# Edits to an antibody Fv against a bacterial cupin domain

Target, a bacterial cupin domain: MTVVRHADRRRTETPNAVMTTLASPTLGGSGHALWQVRMDPGAAGPEHRMTGEQLWTVVDGAATVEIEGDGPSELGPGDTVVLPAGRLRRIVADERAGLSALVTGPGDARAELSDGTDRGTPGWIA

Starting Fv, numbered sequentially along each chain: VH: QVQLVQSGAEVKKPGASVKVSCKAFGYTFTDKNIHWVRQAPGQGLEWVGKIDPEDGETNYAQKFQGRVTMTRDTSISTAYMELSRLRSDDTAVYYCARKGDIGNGLGIWGQGTMVTVSS VL: DIQMTQSPSSVSASVGDRVTIACRASESISIHLNWYQQRPGKAPQLLIYAASKLQSGVPSRFSGSGSGTDFTLTINSLQPEDFATYYCQQNLEYPLTFGGGTKLEIK

Predicted structure:
């Protein structure tokens, strides 16, 4: 049994979001990654694919999920979206409220940009 | 109207420090990061770093690590950038900037603060 | 760090011309590329975000294209107010990085 204490969480910020890793392969030795995402009002993440499935639960604010093969979906607090592996997706935070979400997926998942560039395992997942 | 207003020009000697302020108007100060970008005379734009006013967290460009400190005072909606151990090549206009309302580009800029470092 | 390379460093053109400015990233940045215009003595102004999206109030003669590592700013039918310096900038990851700039001068 491993406890990851609040003070030991790993924070990663990109220009588009703040990710706070709660558990991962390098933080607590978990094969699953669990992290918080915060996105400012109107922020958009990159369009990308993941090699693993992700679950996104909105904690506060709102978002639009744009995913290959479906029309855009609006999410509010308490909603959970299942993002299948291999499908191109983008998360756009609400223009007024921004987004706070809890996200999980495999700890070895890799990101691929829309042009096919392999970005490896994101630092907040690893 | 959304606006960033910076403190006035500074003249400093090598080895000194400078602290530039950036006061925000027309929006909730803690909602958006404040970025600092500098431009030496006749040169391009160079990112110095940013601060998240909500929690005070910062990211700095590596070349400024150890010499720059970014802070904020949420009670007066003001961000600060302090650069220490000044050198002549720190002479530049220093801008504060915030992203626009939509997208992630820096859509709102302060007027700039000229910092001159000379002996 | 992701380096941004602009070309050309300067270009001379006449009112009414079409101008293209190139920007290349050292590694893929998806669509996270912004373009700024800076007139002499002024702060930069955002023209284009997300590679191709026009900032509010920007004339439609400006357009952006590209993704990955190669990006282009196009100005159709240059106007007198377009003579300025243009910068590309990536915002996929920190540190934010700018291209070296392209000065557009009147011929």
């Amino acid at each position: 049994m491993t406890v990851v204490r609040h003070a030991d969480r790993r924070r990663t910020e990109t220009p588009n979001a703040v990710m706070t890793t709660l558990a991962s392969p390098t933080l607590g030795g978990s094969g699953h990654a669990l992290w918080q995402v915060r996105m400012d009002p109107g922020a958009a993440g990159p369009e990308h694919r993941m090699t693993g499935e992700q679950l996104w639960t909105v904690v506060d604010g709102a978002a639009t999920v744009e995913i290959e093969g479906d029309g855009p979906s609006e999410l509010g607090p308490g909603d959970t979206v299942v993002l299948p592996a291999g499908r191109l997706r983008r998360i756009v935070a609400d223009e007024r409220a921004g987004l706070s979400a809890l996200v999980t997926g495999p700890g070895d998942a890799r990101a691929e940009l829309s042009d096919g560039t392999d970005r490896g395992t994101p630092g907040w997942i690893a | 109207q959304v606006q960033l207003v910076q403190s006035g020009a500074e003249v400093k000697k090598p080895g000194a420090s400078v602290k530039v302020s950036c006061k925000a108007f027309g929006y909730t100060f803690t909602d958006k990061n404040i970025h600092w970008v500098r431009q030496a005379p006749g040169q391009g734009l160079e990112w110095v770093g940013k601060i998240d006013p909500e929690d005070g967290e910062t990211n700095y460009a590596q070349k400024f690590q150890g010499r720059v400190t970014m802070t904020r005072d949420t009670s007066i909606s003001t961000a600060y950038m302090e650069l220490s151990r000044l050198r002549s090549d720190d002479t530049a206009v220093y801008y504060c900037a915030r992203k626009g309302d939509i997208g992630n580009g820096l859509g709102i800029w302060g007027q700039g603060t000229m910092v001159t470092v000379s002996s | 760090d992701i380096q941004m390379t602009q070309s050309p460093s300067s270009v001379s053109a006449s009112v009414g011309d079409r101008v293209t400015i190139a920007c290349r990233a050292s590694e893929s940045i998806s669509i996270h590329l912004n373009w700024y215009q800076q007139r002499p003595g002024k702060a930069p102004q955002l023209l284009i975000y997300a590679a191709s999206k026009l900032q509010s109030g920007v004339p439609s003669r400006f357009s952006g294209s590209g993704s990955g590592t190669d990006f282009t700013l196009t100005i159709n039918s240059l106007q007198p107010e377009d003579f300025a310096t243009y910068y590309c900038q990536q915002n996929l990851e920190y540190p934010l990085t700018f291209g070296g700039g392209t000065k557009l001068e009147i011929k």

All structures and binding effects were computed, not measured.

Step 1. Heavy-chain p.Glu57Ile + light-chain p.Tyr94Ile replaced a glutamate lying against target Arg11 and a tyrosine that contacted target Glu13, Thr14 and Pro15, hydrogen-bonding to the first. Introducing them gave a large decline in predicted binding, so the starting Fv remained the working design. The variant could not be placed reliably on the target. Isoleucine can supply neither the charge nor the hydroxyl, and either loss may have mattered.

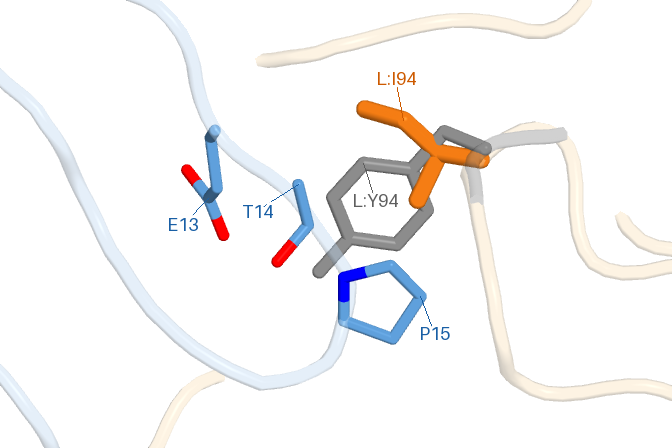
Light-chain p.Tyr94Ile overlaid on the earlier pose, with the old side chain gray, the new one orange, and target Glu13, Thr14 and Pro15 blue. Throughout, dashed lines are the polar contacts of just the one model drawn; a bond that most other predictions lack is treated as absent in the text.

Step 2. Heavy-chain p.Asn104Asp + light-chain p.Leu92Phe changed an asparagine hydrogen-bonded to target Asn16 and the Ala44 backbone, and a leucine resting on target Pro46. Predicted affinity came out ahead of the working design, and both edits were kept. The aspartate contacted target Asn16 and Ala43, the phenylalanine spanned target Pro46, Leu113 and Arg119, and heavy-chain Lys99 gained a hydrogen bond to the target Pro15 backbone. The ring's wider reach may have helped, although neither edit was tested alone.

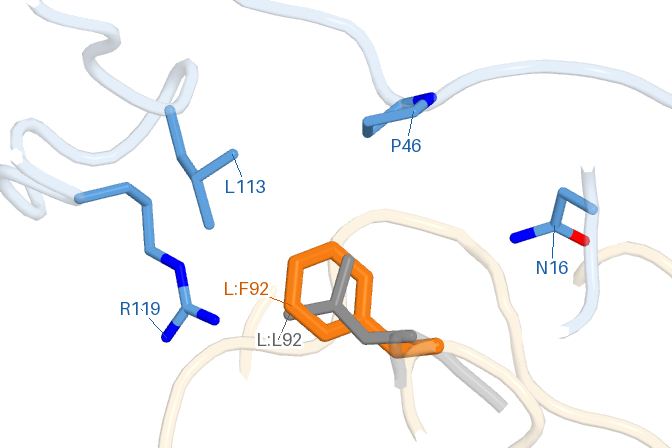
Light-chain p.Leu92Phe with target Asn16, Pro46, Leu113 and Arg119.

Step 3. Heavy-chain p.Asp52Glu + light-chain p.Tyr94Arg lengthened an aspartate salt-bridged to target Arg11, near Glu13, and replaced the tyrosine covering target Glu13 to Pro15. As a result, predicted affinity decreased sharply, and the pair was dropped. No dependable complex emerged. Arginine might in principle pair with target Glu13, but probably could not reproduce the ring's packing; the longer glutamate may also have fitted poorly.

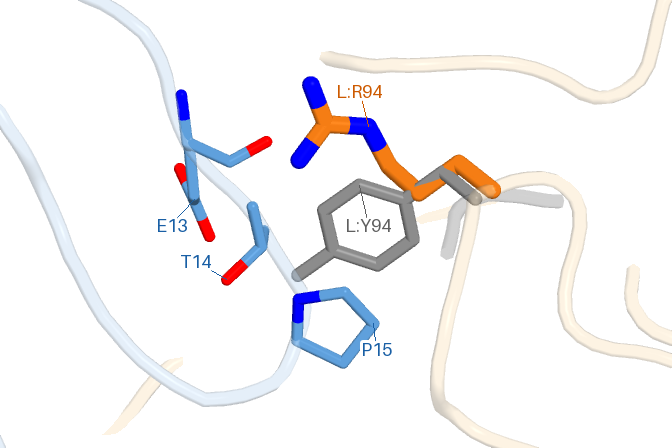
Light-chain p.Tyr94Arg overlaid on the earlier pose, with target Glu13, Thr14 and Pro15.

Step 4. Light-chain p.Tyr94Ile alone removed the ring lying along target Glu13, Thr14 and Pro15, together with its hydrogen-bonding hydroxyl. The variant was predicted to engage the target far less strongly than the working design and was discarded. Its binding position was uncertain. A branched aliphatic side chain was apparently insufficient where tyrosine offered both a flat surface and a donor for the target's carboxylate.

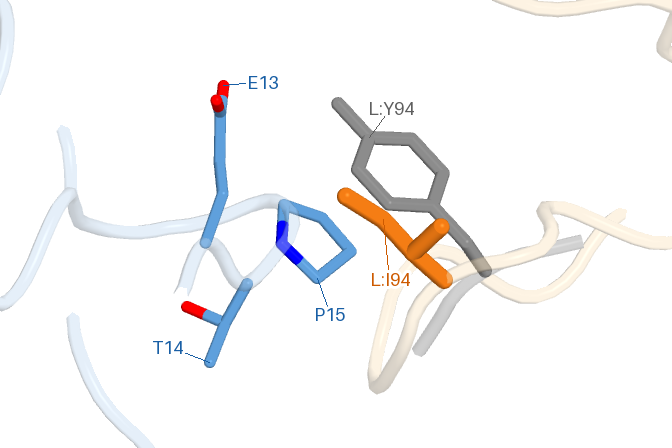
Light-chain p.Tyr94Ile with target Glu13, Thr14 and Pro15.

Step 5. Heavy-chain p.Asn33Leu + p.Lys50Trp replaced two partners of target Glu13, the first hydrogen-bonded and the second salt-bridged. For predicted binding, the pair was strongly detrimental and was not kept. The leucine made no steady contact, and the tryptophan merely lay against target Glu13, which also lost its bond to light-chain Tyr94 and now sat near heavy-chain Glu57. Depriving an interface carboxylate of polar partners probably explained the decline.

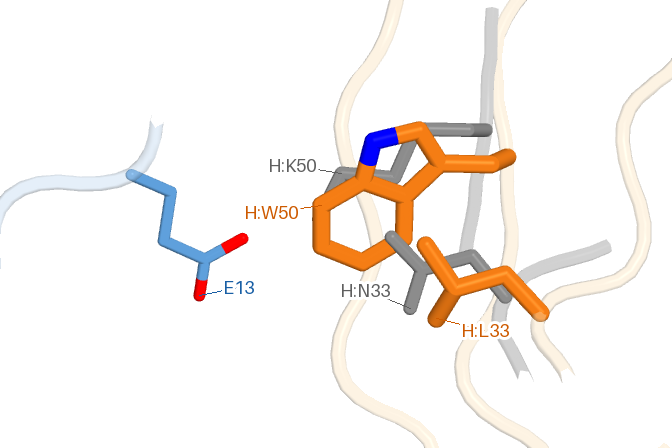
Heavy-chain p.Asn33Leu + p.Lys50Trp with target Glu13.

Step 6. Heavy-chain p.Lys32Asp + light-chain p.Phe92His altered a lysine grazing target Asp40 and Pro41, and the phenylalanine against target Pro46, Leu113 and Arg119. Introducing them brought a steep decline in modelled binding, and both were rejected. No reliable contacts could be assigned. Repulsion from target Asp40 and poorer packing by the smaller, more polar histidine were both plausible causes.

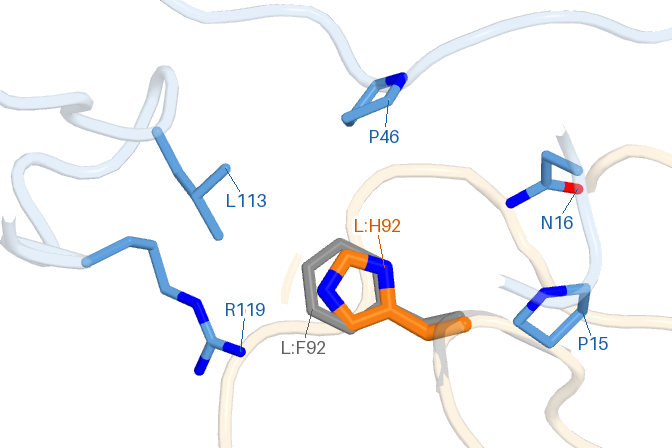
Light-chain p.Phe92His overlaid on the earlier pose, with target Pro46, Leu113 and Arg119.

Step 7. Heavy-chain p.Asp101Tyr replaced an aspartate in marginal contact with target Pro41. Computed affinity came out behind the working design, which was retained. The tyrosine only brushed target Pro41 and Glu95, while heavy-chain Lys99 lost a salt bridge to target Asp40 and heavy-chain Asp104 lost contact with target Asn16. The ring probably disturbed its loop while adding little packing.

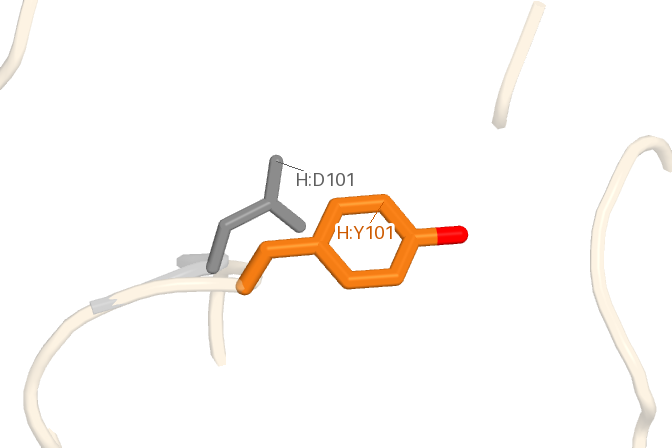
Heavy-chain p.Asp101Tyr, with no target residue near enough to be drawn.

Step 8. Heavy-chain p.Asp52Pro + light-chain p.Ser30Tyr changed the aspartate paired with target Arg11 and a serine that touched target Pro46 and hydrogen-bonded to the Glu47 backbone. Predicted affinity decreased greatly as a result, and neither edit was kept. The complex could not be modelled with confidence. Proline may have distorted its loop, or tyrosine may have been too large for the serine's site.

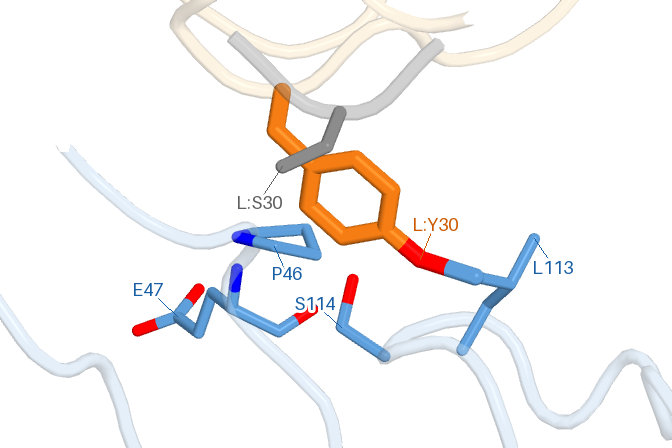
Light-chain p.Ser30Tyr with target Pro46, Glu47, Leu113 and Ser114.

Step 9. Light-chain p.Phe92Gln + p.Tyr94Asn removed two rings, one against target Pro46, Leu113 and Arg119, the other along target Glu13 to Pro15. The variant was predicted to engage the target much less strongly than the working design and was set aside. It had no well-defined placement. The amides presumably could not replace aromatic packing against the target's prolines, but their separate effects were unresolved.

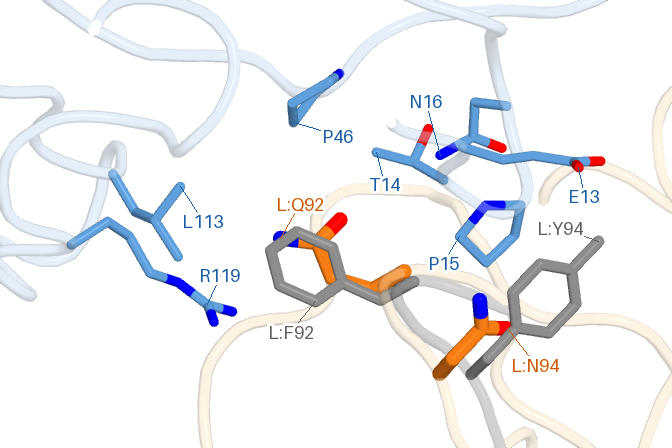
Light-chain p.Phe92Gln + p.Tyr94Asn with target Glu13, Pro15, Pro46, Leu113 and Arg119.

Step 10. Heavy-chain p.Asp52Asn + light-chain p.Gln55Glu neutralized the aspartate that bridged to target Arg11 near Glu13, and changed a glutamine lacking steady target contact. For predicted binding, the pair was beneficial and was carried forward. The asparagine lightly touched target Arg11 and Glu13, the new glutamate made no steady contact, and heavy-chain Glu54 gained a salt bridge to target Arg38. Relief of repulsion from target Glu13 may have outweighed the lost bridge, although a light-chain contribution could not be excluded.

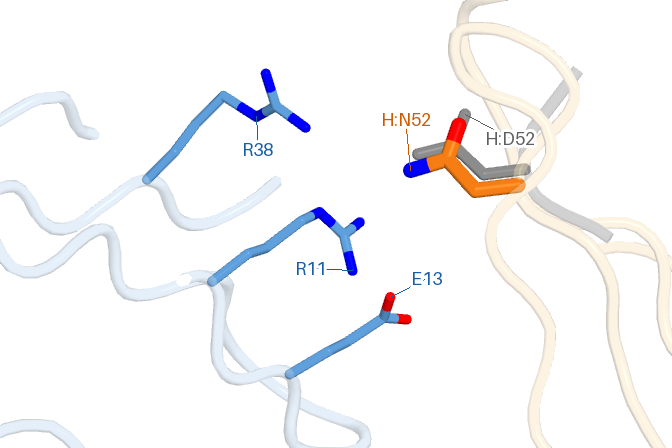
Heavy-chain p.Asp52Asn with target Arg11, Glu13 and Arg38.

Step 11. Light-chain p.Ile31His replaced an isoleucine that skimmed target Ala44 and Arg90. Introducing it produced no appreciable shift in predicted binding, so the working design stood. Histidine made similarly faint contact with target Glu47 and Arg90. Heavy-chain Asp104 gained a hydrogen bond to the target Ala44 backbone while heavy-chain Gly103 lost one to target Pro41, possibly an even exchange.

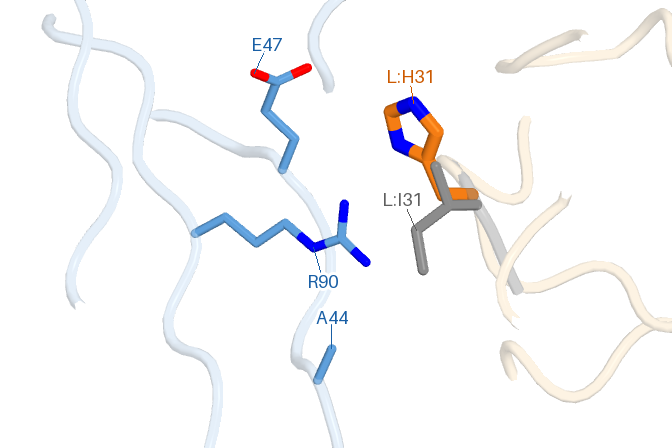
Light-chain p.Ile31His with target Ala44, Glu47 and Arg90.

Step 12. Light-chain p.Ser28Val changed a serine that scarcely reached target Leu113 and Asp115. Set against the working design, predicted affinity came out ahead, and the edit was adopted. Valine packed against both residues. The added nonpolar contact probably outweighed the loss of salt bridges from heavy-chain Glu54 to target Arg38 and from light-chain Glu27 to target Arg119.

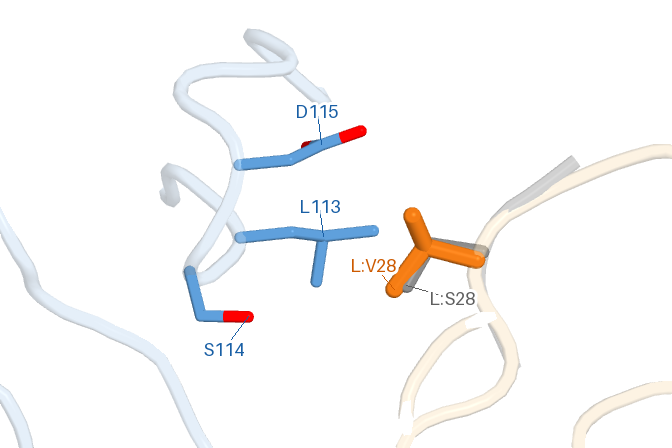
Light-chain p.Ser28Val with target Leu113, Ser114 and Asp115.

Step 13. Heavy-chain p.Asn33Trp replaced the asparagine hydrogen-bonded to target Glu13. As a result, computed affinity decreased sharply, and the edit was rejected. Tryptophan only grazed target Arg11 and Glu13. Heavy-chain Asp55 lost its salt bridge to target Arg11, and heavy-chain Glu57 approached the like-charged target Glu13. The bulky ring seemed both to forfeit a bond and to disrupt the surrounding polar network.

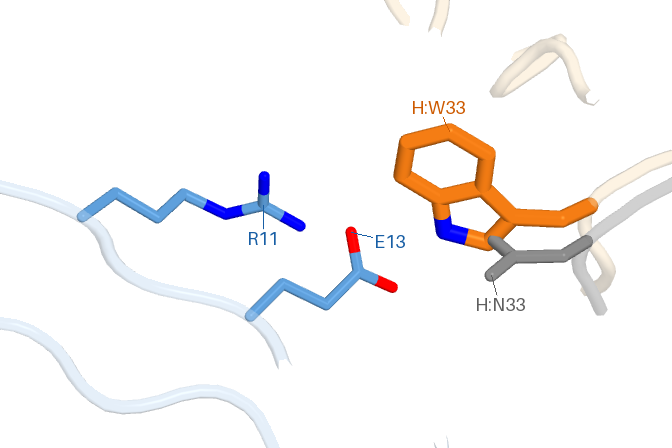
Heavy-chain p.Asn33Trp with target Arg11 and Glu13.

Step 14. Heavy-chain p.Ile102Arg changed an isoleucine resting against target Glu95. The variant was predicted to engage the target far less strongly than the working design and was dropped. Arginine formed no salt bridge, merely brushing target Pro41 and Glu95. Heavy-chain Lys99 gained packing against target Asp40 but lost its bond to the target Pro15 backbone. A nearby opposite charge apparently could not compensate for the isoleucine's fit.

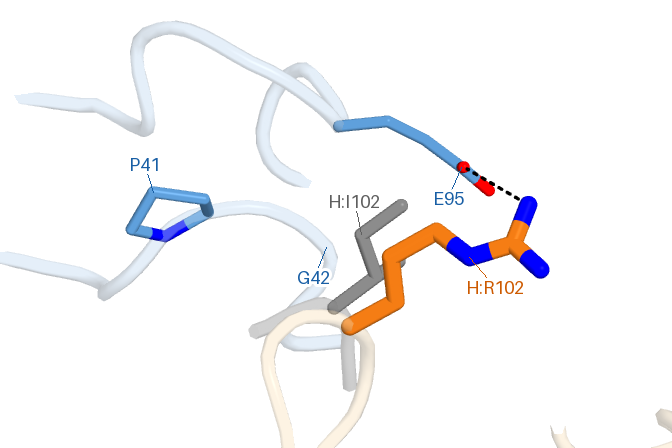
Heavy-chain p.Ile102Arg with target Pro41, Gly42 and Glu95.

Step 15. Heavy-chain p.Asp55Tyr + p.Gly103Tyr replaced an aspartate salt-bridged to target Arg11 and a glycine sharing a backbone hydrogen bond with target Pro41. For modelled binding, the pair was highly detrimental and was discarded. The tyrosines lay against target Arg11 and Ala43, respectively, without those bonds. Heavy-chain Ile102 and Asp104 also lost their contacts with target Glu95 and Asn16. Lost charge pairing, a displaced loop or both could have been responsible.

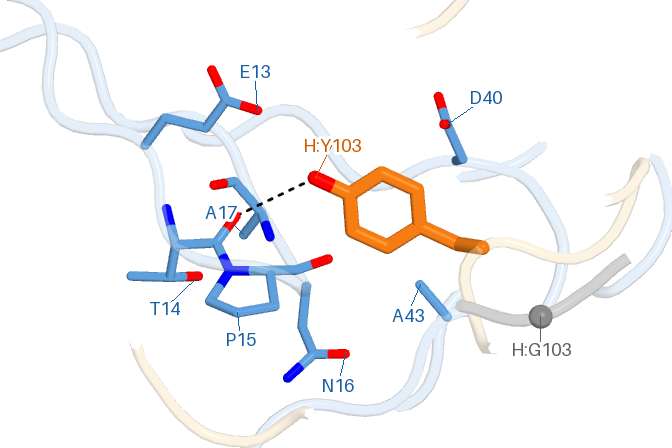
Heavy-chain p.Gly103Tyr, with the old binder overlaid on the new pose, beside target Pro15, Asn16, Asp40 and Ala43.

Step 16. Light-chain p.Ser30Asp changed a serine that touched target Pro46 and hydrogen-bonded to target Arg90 and the Glu47 backbone. Introducing it gave an improvement in predicted binding, and it was kept. Aspartate retained the proline contact and formed a salt bridge with target Arg90. That pairing probably outweighed the nearby negative charge of target Glu47 and a lost contact between light-chain His32 and target Gly45.

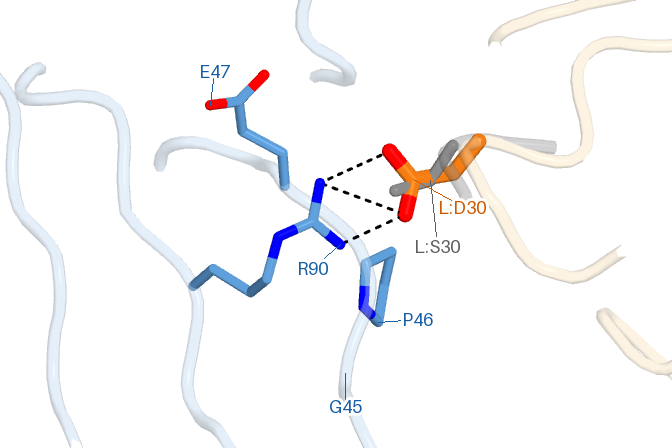
Light-chain p.Ser30Asp with target Gly45, Pro46, Glu47 and Arg90.

The best design overall carried heavy-chain p.Asp52Asn + p.Asn104Asp and light-chain p.Ser28Val + p.Ser30Asp + p.Gln55Glu + p.Leu92Phe. Its predicted binding was far better than that of the starting Fv.

Final sequence: VH: QVQLVQSGAEVKKPGASVKVSCKAFGYTFTDKNIHWVRQAPGQGLEWVGKINPEDGETNYAQKFQGRVTMTRDTSISTAYMELSRLRSDDTAVYYCARKGDIGDGLGIWGQGTMVTVSS VL: DIQMTQSPSSVSASVGDRVTIACRASEVIDIHLNWYQQRPGKAPQLLIYAASKLESGVPSRFSGSGSGTDFTLTINSLQPEDFATYYCQQNFEYPLTFGGGTKLEIK

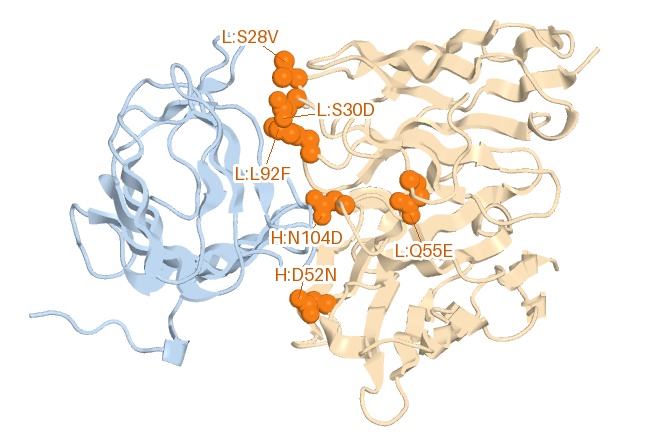
The whole final complex, with the target pale blue, the binder pale orange and side chains differing from the start as orange spheres.

The predictions favored surrounding target Glu13 with polar partners: an amide at heavy-chain 33, a lysine at heavy-chain 50 and a tyrosine at light-chain 94, whose ring also covered target Thr14 and Pro15. A neutral amide appeared to suit nearby heavy-chain 52, though it was tested only in a pair. In the final model, acids met the target's arginines, with heavy-chain Glu54 and Asp55 at target Arg38 and Arg11, and light-chain Asp30 and Glu93 at target Arg90 and Arg119.

Around target Pro46 and Leu113, the predictions favored nonpolar packing from valine at light-chain 28 and, on paired evidence, phenylalanine at light-chain 92. They also favored preserving the loop that set heavy-chain Lys99, Ile102 and Gly103 against target Asp40, Glu95 and Pro41, respectively. They disfavored replacing light-chain Tyr94, putting bulky hydrophobic residues in place of the partners of target Glu13, and enlarging side chains at heavy-chain 101 and 102, and possibly 103.